The site on this HigA family addiction module antidote protein poses a mixed chemical problem: hydrophobic helix surfaces lie beside acidic side chains and a loop bearing aromatic rings and exposed backbone. A binder has to cover the nonpolar parts without stranding the polar ones. All structures and binding outcomes here are computed, not measured.

Target: MHRFPGNFAIKVHPGDVLREMLDEIHLSQAELARHLNVDPSKINEICRRKRGISAEMAVLLGRAFNVSPGTWLNLQKNWELSQVKPSVAKRTKPLAILAGRG

Starting three-helix minibinder: ESVEEKIERLKKMLKIEQKAAMKQLAKDTGIPLKEIEEAMKDVRAELDKRLEEAVRENPGIEDGDVLDALMKAFKAELIKFAQ

Structure prediction before any mutation:
Amino acid sequence: MHRFPGNFAIKVHPGDVLREMLDEIHLSQAELARHLNVDPSKINEICRRKRGISAEMAVLLGRAFNVSPGTWLNLQKNWELSQVKPSVAKRTKPLAILAGRG
Amino acid sequence: ESVEEKIERLKKMLKIEQKAAMKQLAKDTGIPLKEIEEAMKDVRAELDKRLEEAVRENPGIEDGDVLDALMKAFKAELIKFAQ
Repeated sequence: MHRFPGNFAIKVHPGDVLREMLDEIHLSQAELARHLNVDPSKINEICRRKRGISAEMAVLLGRAFNVSPGTWLNLQKNWELSQVKPSVAKRTKPLAILAGRG
Repeated sequence: ESVEEKIERLKKMLKIEQKAAMKQLAKDTGIPLKEIEEAMKDVRAELDKRLEEAVRENPGIEDGDVLDALMKAFKAELIKFAQ
């Protein structure tokens, strides 16, 4: 990879961050799931990047880690945007009726 | 929310954002995450102190204003480390 250009966008899956947080405090995925009263498979799938963070999960994780739900949702949003192919945006133009002839 | 509760909450939010940034750097450069975390340890401590000072000086400061400023500083230090 070419060396860093001096600015970077954070695009990692929120599950990557959750795994690191759990490792740091020595809490297992099963223990977290019990604390949140959710199926352990949901936590496992998030940590394996197979499931995103829903609004409900963001609230639960926010309470557990004493942060706003937006902290987790912003990570999810950035990941989701990073997965959209650039060609998708090129297929659509601004609505001419809203501003004038583009 | 008391000043101390706000500081605690914002530190937790900053920590999560910093973890995400370090994970991204590790992915982009191949540098082990543990190495990045160790290199940033003193920077993180300094930014925590700046967070405390900012909130105590202005208890009404917007979460985004302080977090964005501290994350800008943190990203700059990550870039310097990686160069």

Mutations are always in the binder. Each design is compared with the parent sequence, the best found up to that point.

## Design 1

Lys12Val/Ala20Val ranks worse. Val12 packs on target Phe65 and Val67, which the lysine only grazed, and Val20 packs on target Ile10 and Val12. However, the binder shifts and its Ile16 loses target Trp72, so closer local packing may cost the overall fit.

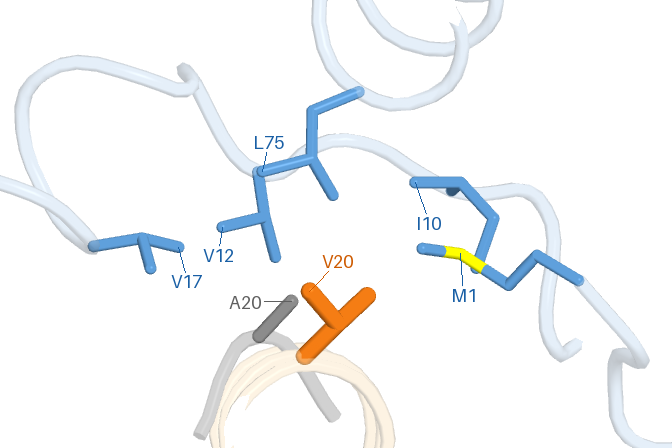
Ala20Val near target Ile10, Val12, Val17 and Leu75, with the old side chain gray, the new one orange and target residues blue. Here and below, any dashes link polar atoms that lie close in one sampled model; a bond that most other predictions lack is treated as absent in the text.

## Design 2

With Asp28Leu/Met71Tyr, predicted binding is much weaker. Position 28 trades target Phe4 for Phe8, while Tyr71 only brushes the target. Binder Ala21 loses target Phe8 and binder Ile16 loses Trp72, suggesting that the extra bulk unsettles helix 1.

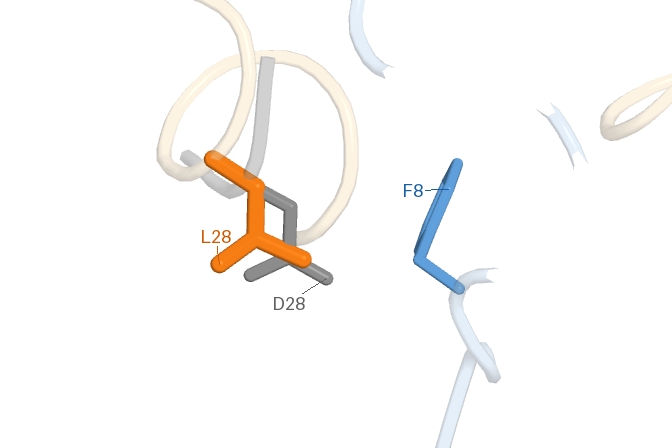
Asp28Leu beside target Phe8, with the old binder laid onto the new pose.

## Design 3

The calculation strongly disfavors Ile16Glu/Lys19Tyr/Lys23Leu and finds no reliable binding mode. In the parent, Ile16 sits against target Met21, Val67, Thr71 and Trp72, and the lysines pair with target Glu24 and Glu20. Burying a carboxylate in that hydrophobic patch is a plausible cause, though the mutations cannot be separated.

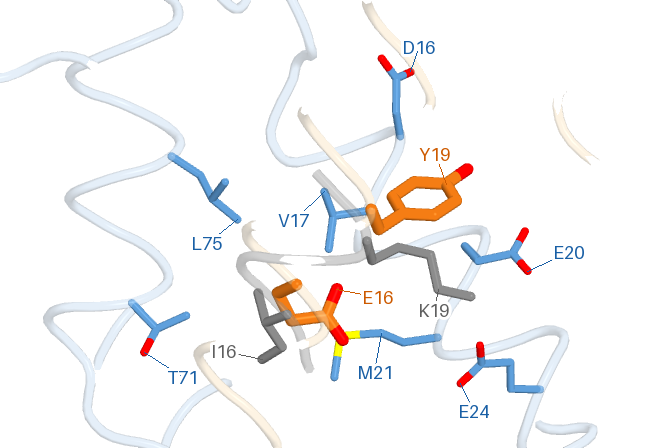
Ile16Glu and Lys19Tyr, with target Val17, Glu20, Met21, Glu24 and Thr71.

## Design 4

Lys19Tyr/Ile31Tyr ranks lower. Tyr19 replaces the salt bridge to target Glu24 with a hydrogen bond and gives up packing on target Val17, perhaps a poor trade. Loop position 31 makes no lasting target contact in either form.

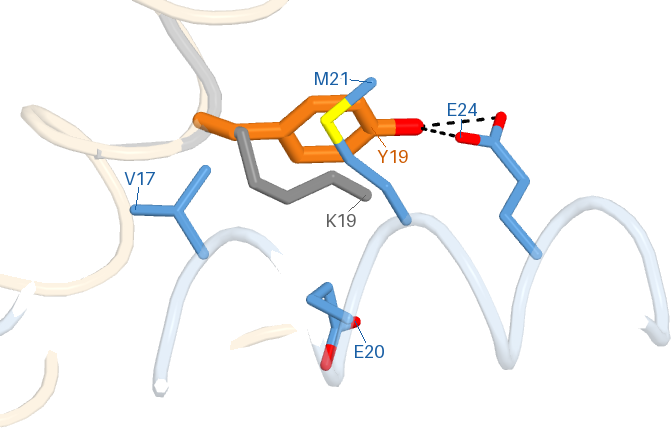
Lys19Tyr among target Val17, Glu20, Met21 and Glu24.

## Design 5

Predicted affinity decreases sharply for Met71Ala/Ala82Leu/Gln83Trp. Ala71 loses a marginal contact with target Ile10. At the binder's C-terminus, Trp83 packs on target Arg3 and Leu82 grazes it, but binder Leu25 and Asp28 both release target Phe4. The peripheral gain apparently cannot replace packing around that ring.

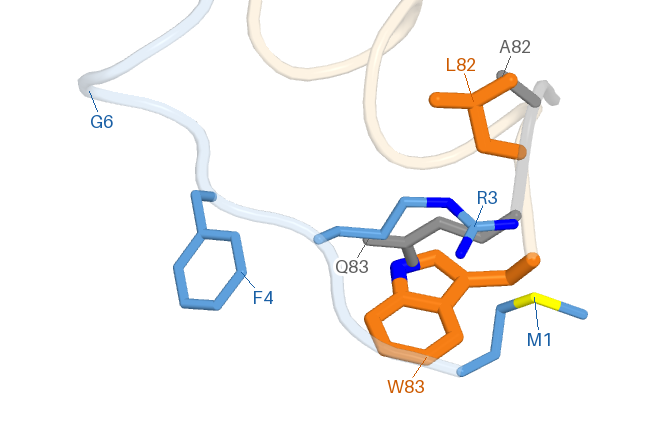
Gln83Trp and Ala82Leu near target Arg3, Phe4 and Gly6.

## Design 6

Ala21Leu/Ile31Leu/Ile79Gln ranks far worse, with no dependable pose. The parent's Ala21 fits against target Phe8 and Ile10, and its Ile79 against Phe4, Gly6 and Phe8; position 31 is off the interface. Leucine may crowd the first spot, or glutamine may be too polar for the second.

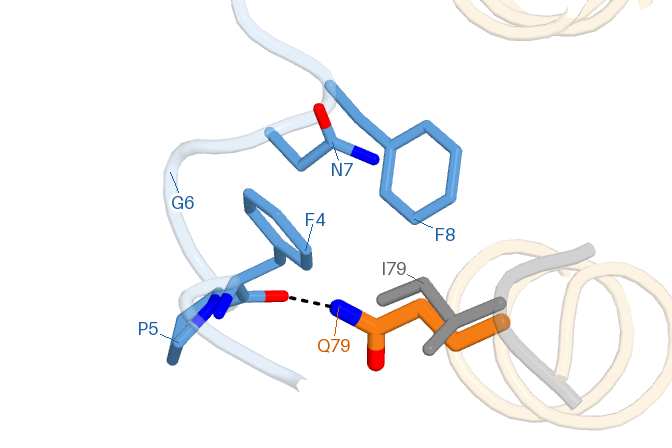
Ile79Gln at the target loop from Phe4 to Phe8.

## Design 7

For Asp28Trp/Ile79Tyr, predicted binding is weaker. Trp28 contacts target Phe8 instead of Phe4, while Tyr79 keeps Phe4 and Gly6 but loses Phe8. Binder Gln24 also drops its hydrogen bond to the target Val12 backbone, so the large rings may displace the loop.

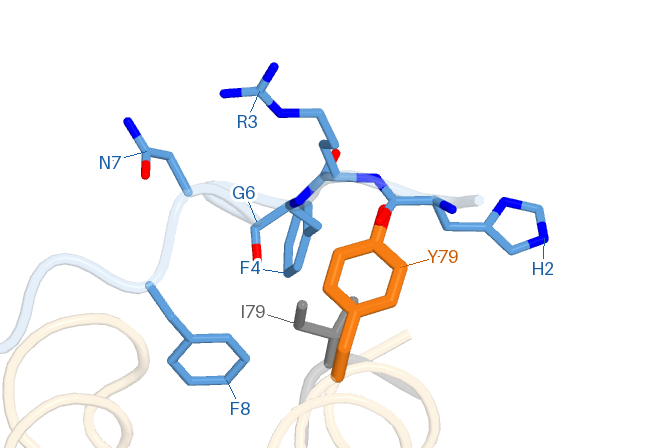
Ile79Tyr near target Phe4, Gly6, Asn7 and Phe8.

## Design 8

Glu37Lys/Asp68Ser ranks far better and becomes the parent sequence. Glu37 in helix 2 had no stable target contact, whereas Lys37 forms a salt bridge with target Glu20, as binder Lys19 now does too. Ser68 stays off the interface. Both mutations remove negative charge, which probably suits this acidic face, but their shares are unknown.

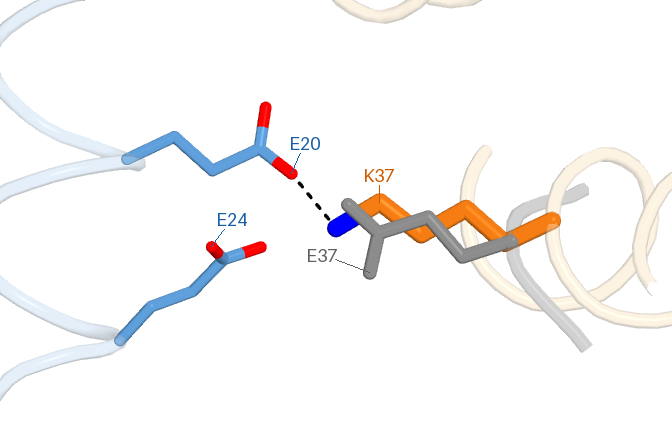
Glu37Lys with target Glu20 and Glu24.

## Design 9

Predicted affinity increases with Lys12Asn/Asp42Pro/Ile79Val, and all three are carried forward. Where lysine made only glancing contact, Asn12 hydrogen-bonds to the backbone of target Phe65 and Asn66. Val79 retains target Phe4, Gly6 and Phe8, and binder Lys75 gains a hydrogen bond to the Phe8 backbone. Pro42 makes no persistent target contact. The new backbone bonds are a likely source of the gain.

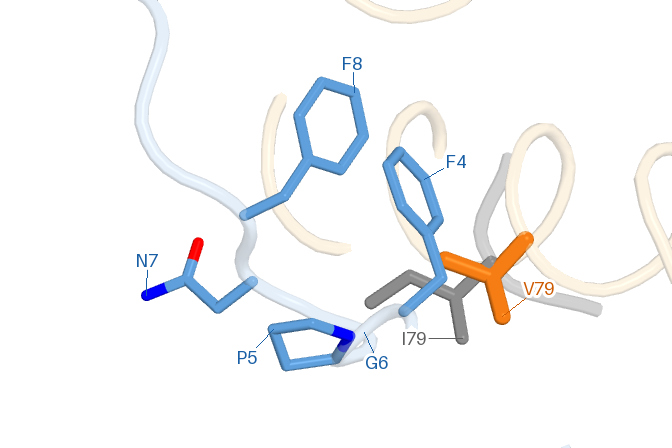
Ile79Val against the target loop from Phe4 to Phe8.

## Design 10

Met13Gln/Ala20Pro ranks about the same, so the parent sequence stays. Gln13 exchanges packing on target Val67 and Ser68 for packing and a hydrogen bond at Thr71. Compact Pro20 packs on target Val12, Val17 and Leu75, but binder Ala21 loses target Ile10. Gains and losses may cancel.

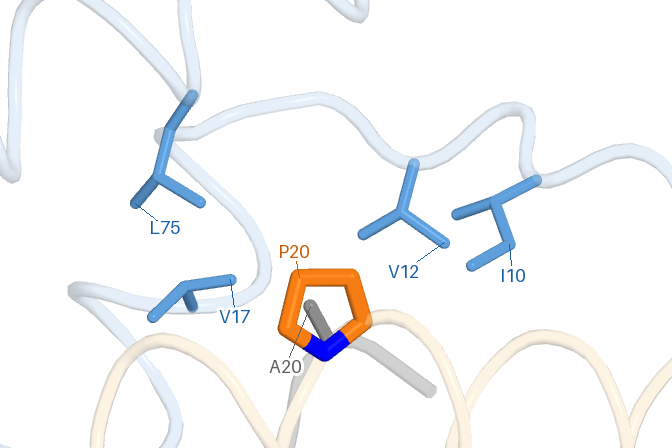
Ala20Pro among target Ile10, Val12, Val17 and Leu75.

## Design 11

Lys15Ala/Gln24Met is disfavored by the calculation. Ala15 cannot keep the salt bridge to target Glu24, although binder Lys37 picks one up. Met24 still packs on the target loop, but lacks the amide that bonded to the Lys11 and Val12 backbone. Filling the space seems insufficient where backbone groups need partners.

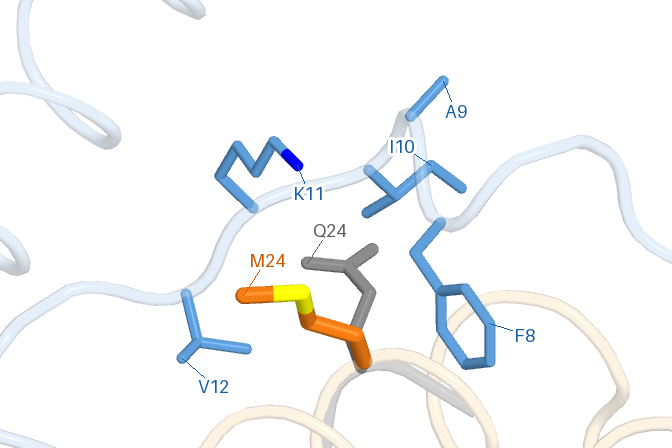
Gln24Met along the target loop from Phe8 to Val12.

## Design 12

Ala20Arg/Ala82Val ranks much lower and yields no trustworthy complex. Ala82 had no regular target contact, but Ala20 faces target Ile10, Val12, Val17 and Leu75. A long, charged arginine probably cannot fit this nonpolar recess.

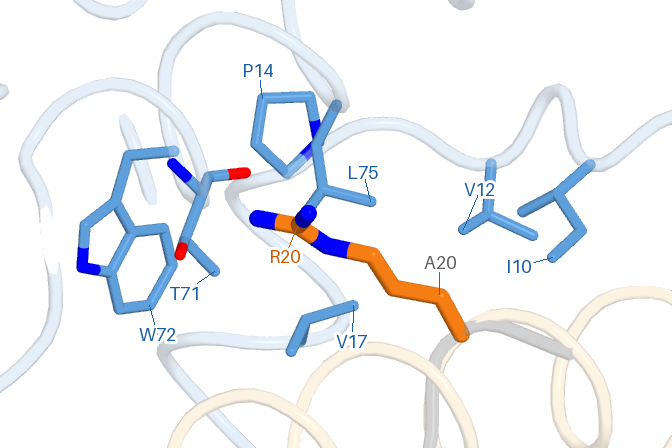
Ala20Arg laid onto the parent's pose, near target Ile10, Val12, Val17, Trp72 and Leu75.

## Design 13

Met13Tyr/Ala82Ile weakens predicted binding. Tyr13 leaves target Val67 and Ser68 for Thr71, without the hydrogen bond glutamine made there, and Ile82 reaches target Phe4. Binder Lys19 loses its bridge to target Glu20, while binder Lys23 approaches target Arg19. These electrostatic costs may outweigh the new packing.

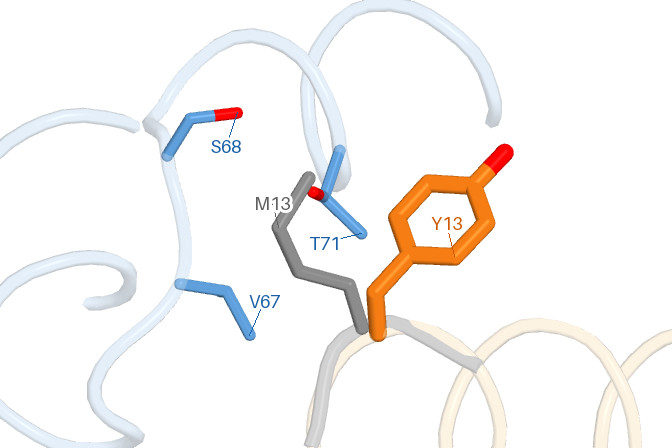
Met13Tyr near target Val67, Ser68 and Thr71.

## Design 14

Ala20Ile/Lys75Tyr ranks far worse. Ile20 packs on target Val12 and Leu75, but binder Ile16 loses target Trp72, as it did when position 20 was valine. Tyr75 gives up the lysine's packing on target Asn7, Phe8 and Ile10 and its backbone hydrogen bond. Either change could be costly.

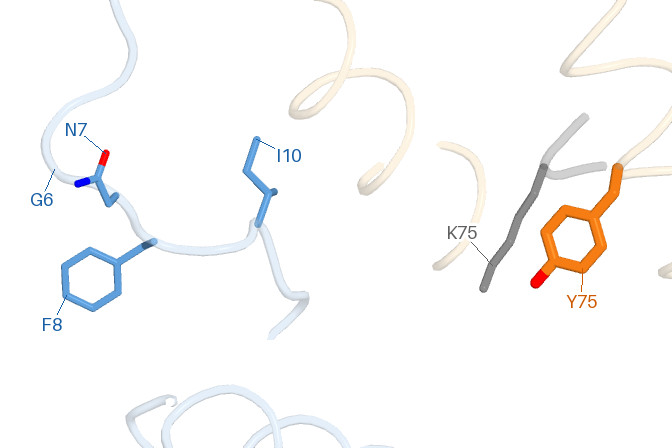
Lys75Tyr with target Gly6, Asn7, Phe8 and Ile10.

## Design 15

With Lys19Val/Lys23Leu, predicted binding is stronger, making this the new parent sequence. Both lysines surrender salt bridges, but Val19 packs on target Val17, Glu20 and Met21, and Leu23 on Asp16 and Val17. Binder Lys37 and Arg44 pair with the target's glutamates, which may free helix 1 to cover nonpolar surface. Leu23 also appeared in design 3, so it is evidently tolerable in a different context.

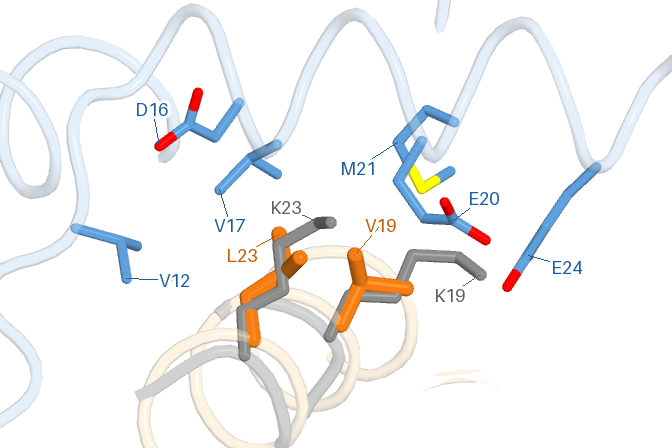
Lys19Val and Lys23Leu facing target Asp16, Val17, Glu20, Met21 and Glu24.

## Design 16

Ala20Phe/Lys75Arg/Leu78Phe is heavily disfavored by the calculation. The binder adopts a different pose, with Phe20 on target Val17, Met21, Val67, Thr71 and Trp72, largely the patch that binder Ile16 occupies in the parent. Positions 75 and 78 lose their hold on target Phe8. The ring at position 20 may be too large for the original arrangement.

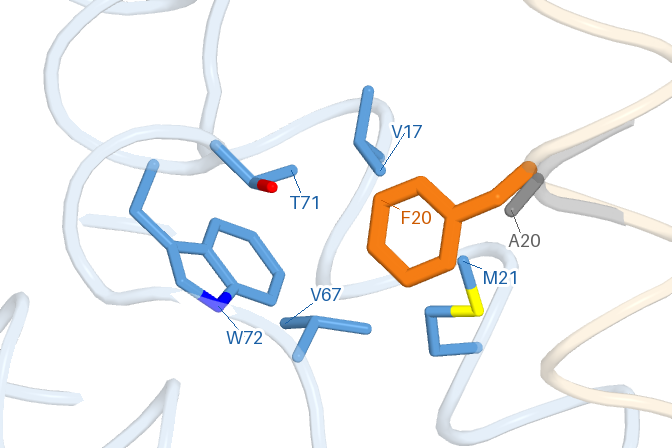
Ala20Phe with target Val17, Met21, Val67, Thr71 and Trp72, the old binder laid onto the new pose.

## Design 17

Asn12Ala/Lys15Ile/Leu78Asn brings a large decrease in predicted affinity. Ala12 cannot make the side-chain hydrogen bonds to the target Phe65 and Asn66 backbone, and Asn78 loses target Phe8. Ile15 merely preserves packing on target Met21. Grip on both target loops appears to loosen at once.

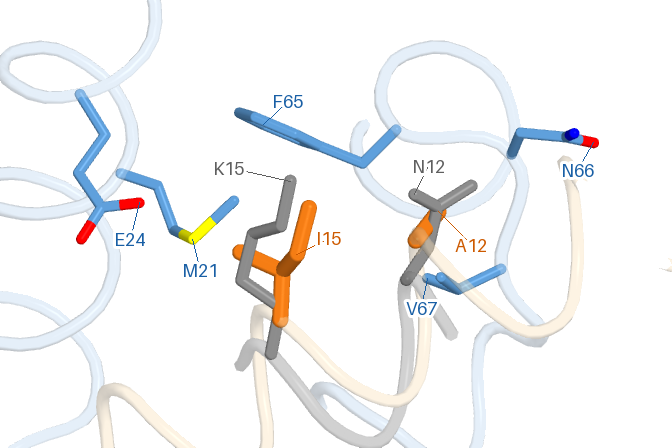
Asn12Ala and Lys15Ile near target Met21, Glu24, Phe65, Asn66 and Val67.

## What this target wants

The best sequence is design 15, which combines Glu37Lys/Asp68Ser, Lys12Asn/Asp42Pro/Ile79Val and Lys19Val/Lys23Leu. It ranks far better than the start, and its interface is predicted with confidence.

Final binder: ESVEEKIERLKNMLKIEQVAAMLQLAKDTGIPLKEIKEAMKPVRAELDKRLEEAVRENPGIEDGDVLSALMKAFKAELVKFAQ

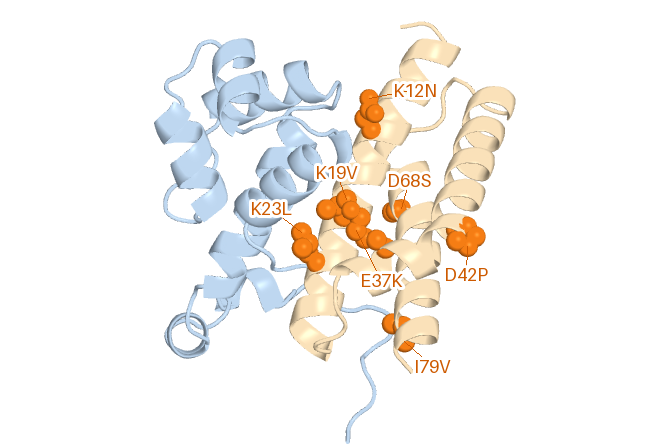
The final complex, with the target pale blue, the binder pale orange and side chains that differ from the start as orange spheres.

Because mutations came in groups, preferences at single positions remain inferences. The predictions favor aliphatic side chains on binder helix 1: Ile16 in the patch around target Met21, Val67 and Trp72, and Val19 and Leu23 over target Val17. Binder Ala21, Leu25, Leu78 and Val79 cover target Phe4 and Phe8.

Exposed target backbone is best met with polar groups: binder Asn12 at target Phe65 and Asn66, Gln24 at Lys11 and Val12, and Lys75 at Phe8. Positive charge on helix 2, from Lys37 and Arg44, complements target Glu20 and Glu24.

The predictions favor keeping binder position 20 compact, since only the proline design matches alanine, while those with valine, isoleucine, phenylalanine or arginine rank lower. They also argue against an acid at position 16, bulky replacements at 13, 19, 28 or 79, and any gain in packing that sacrifices the backbone hydrogen bonds.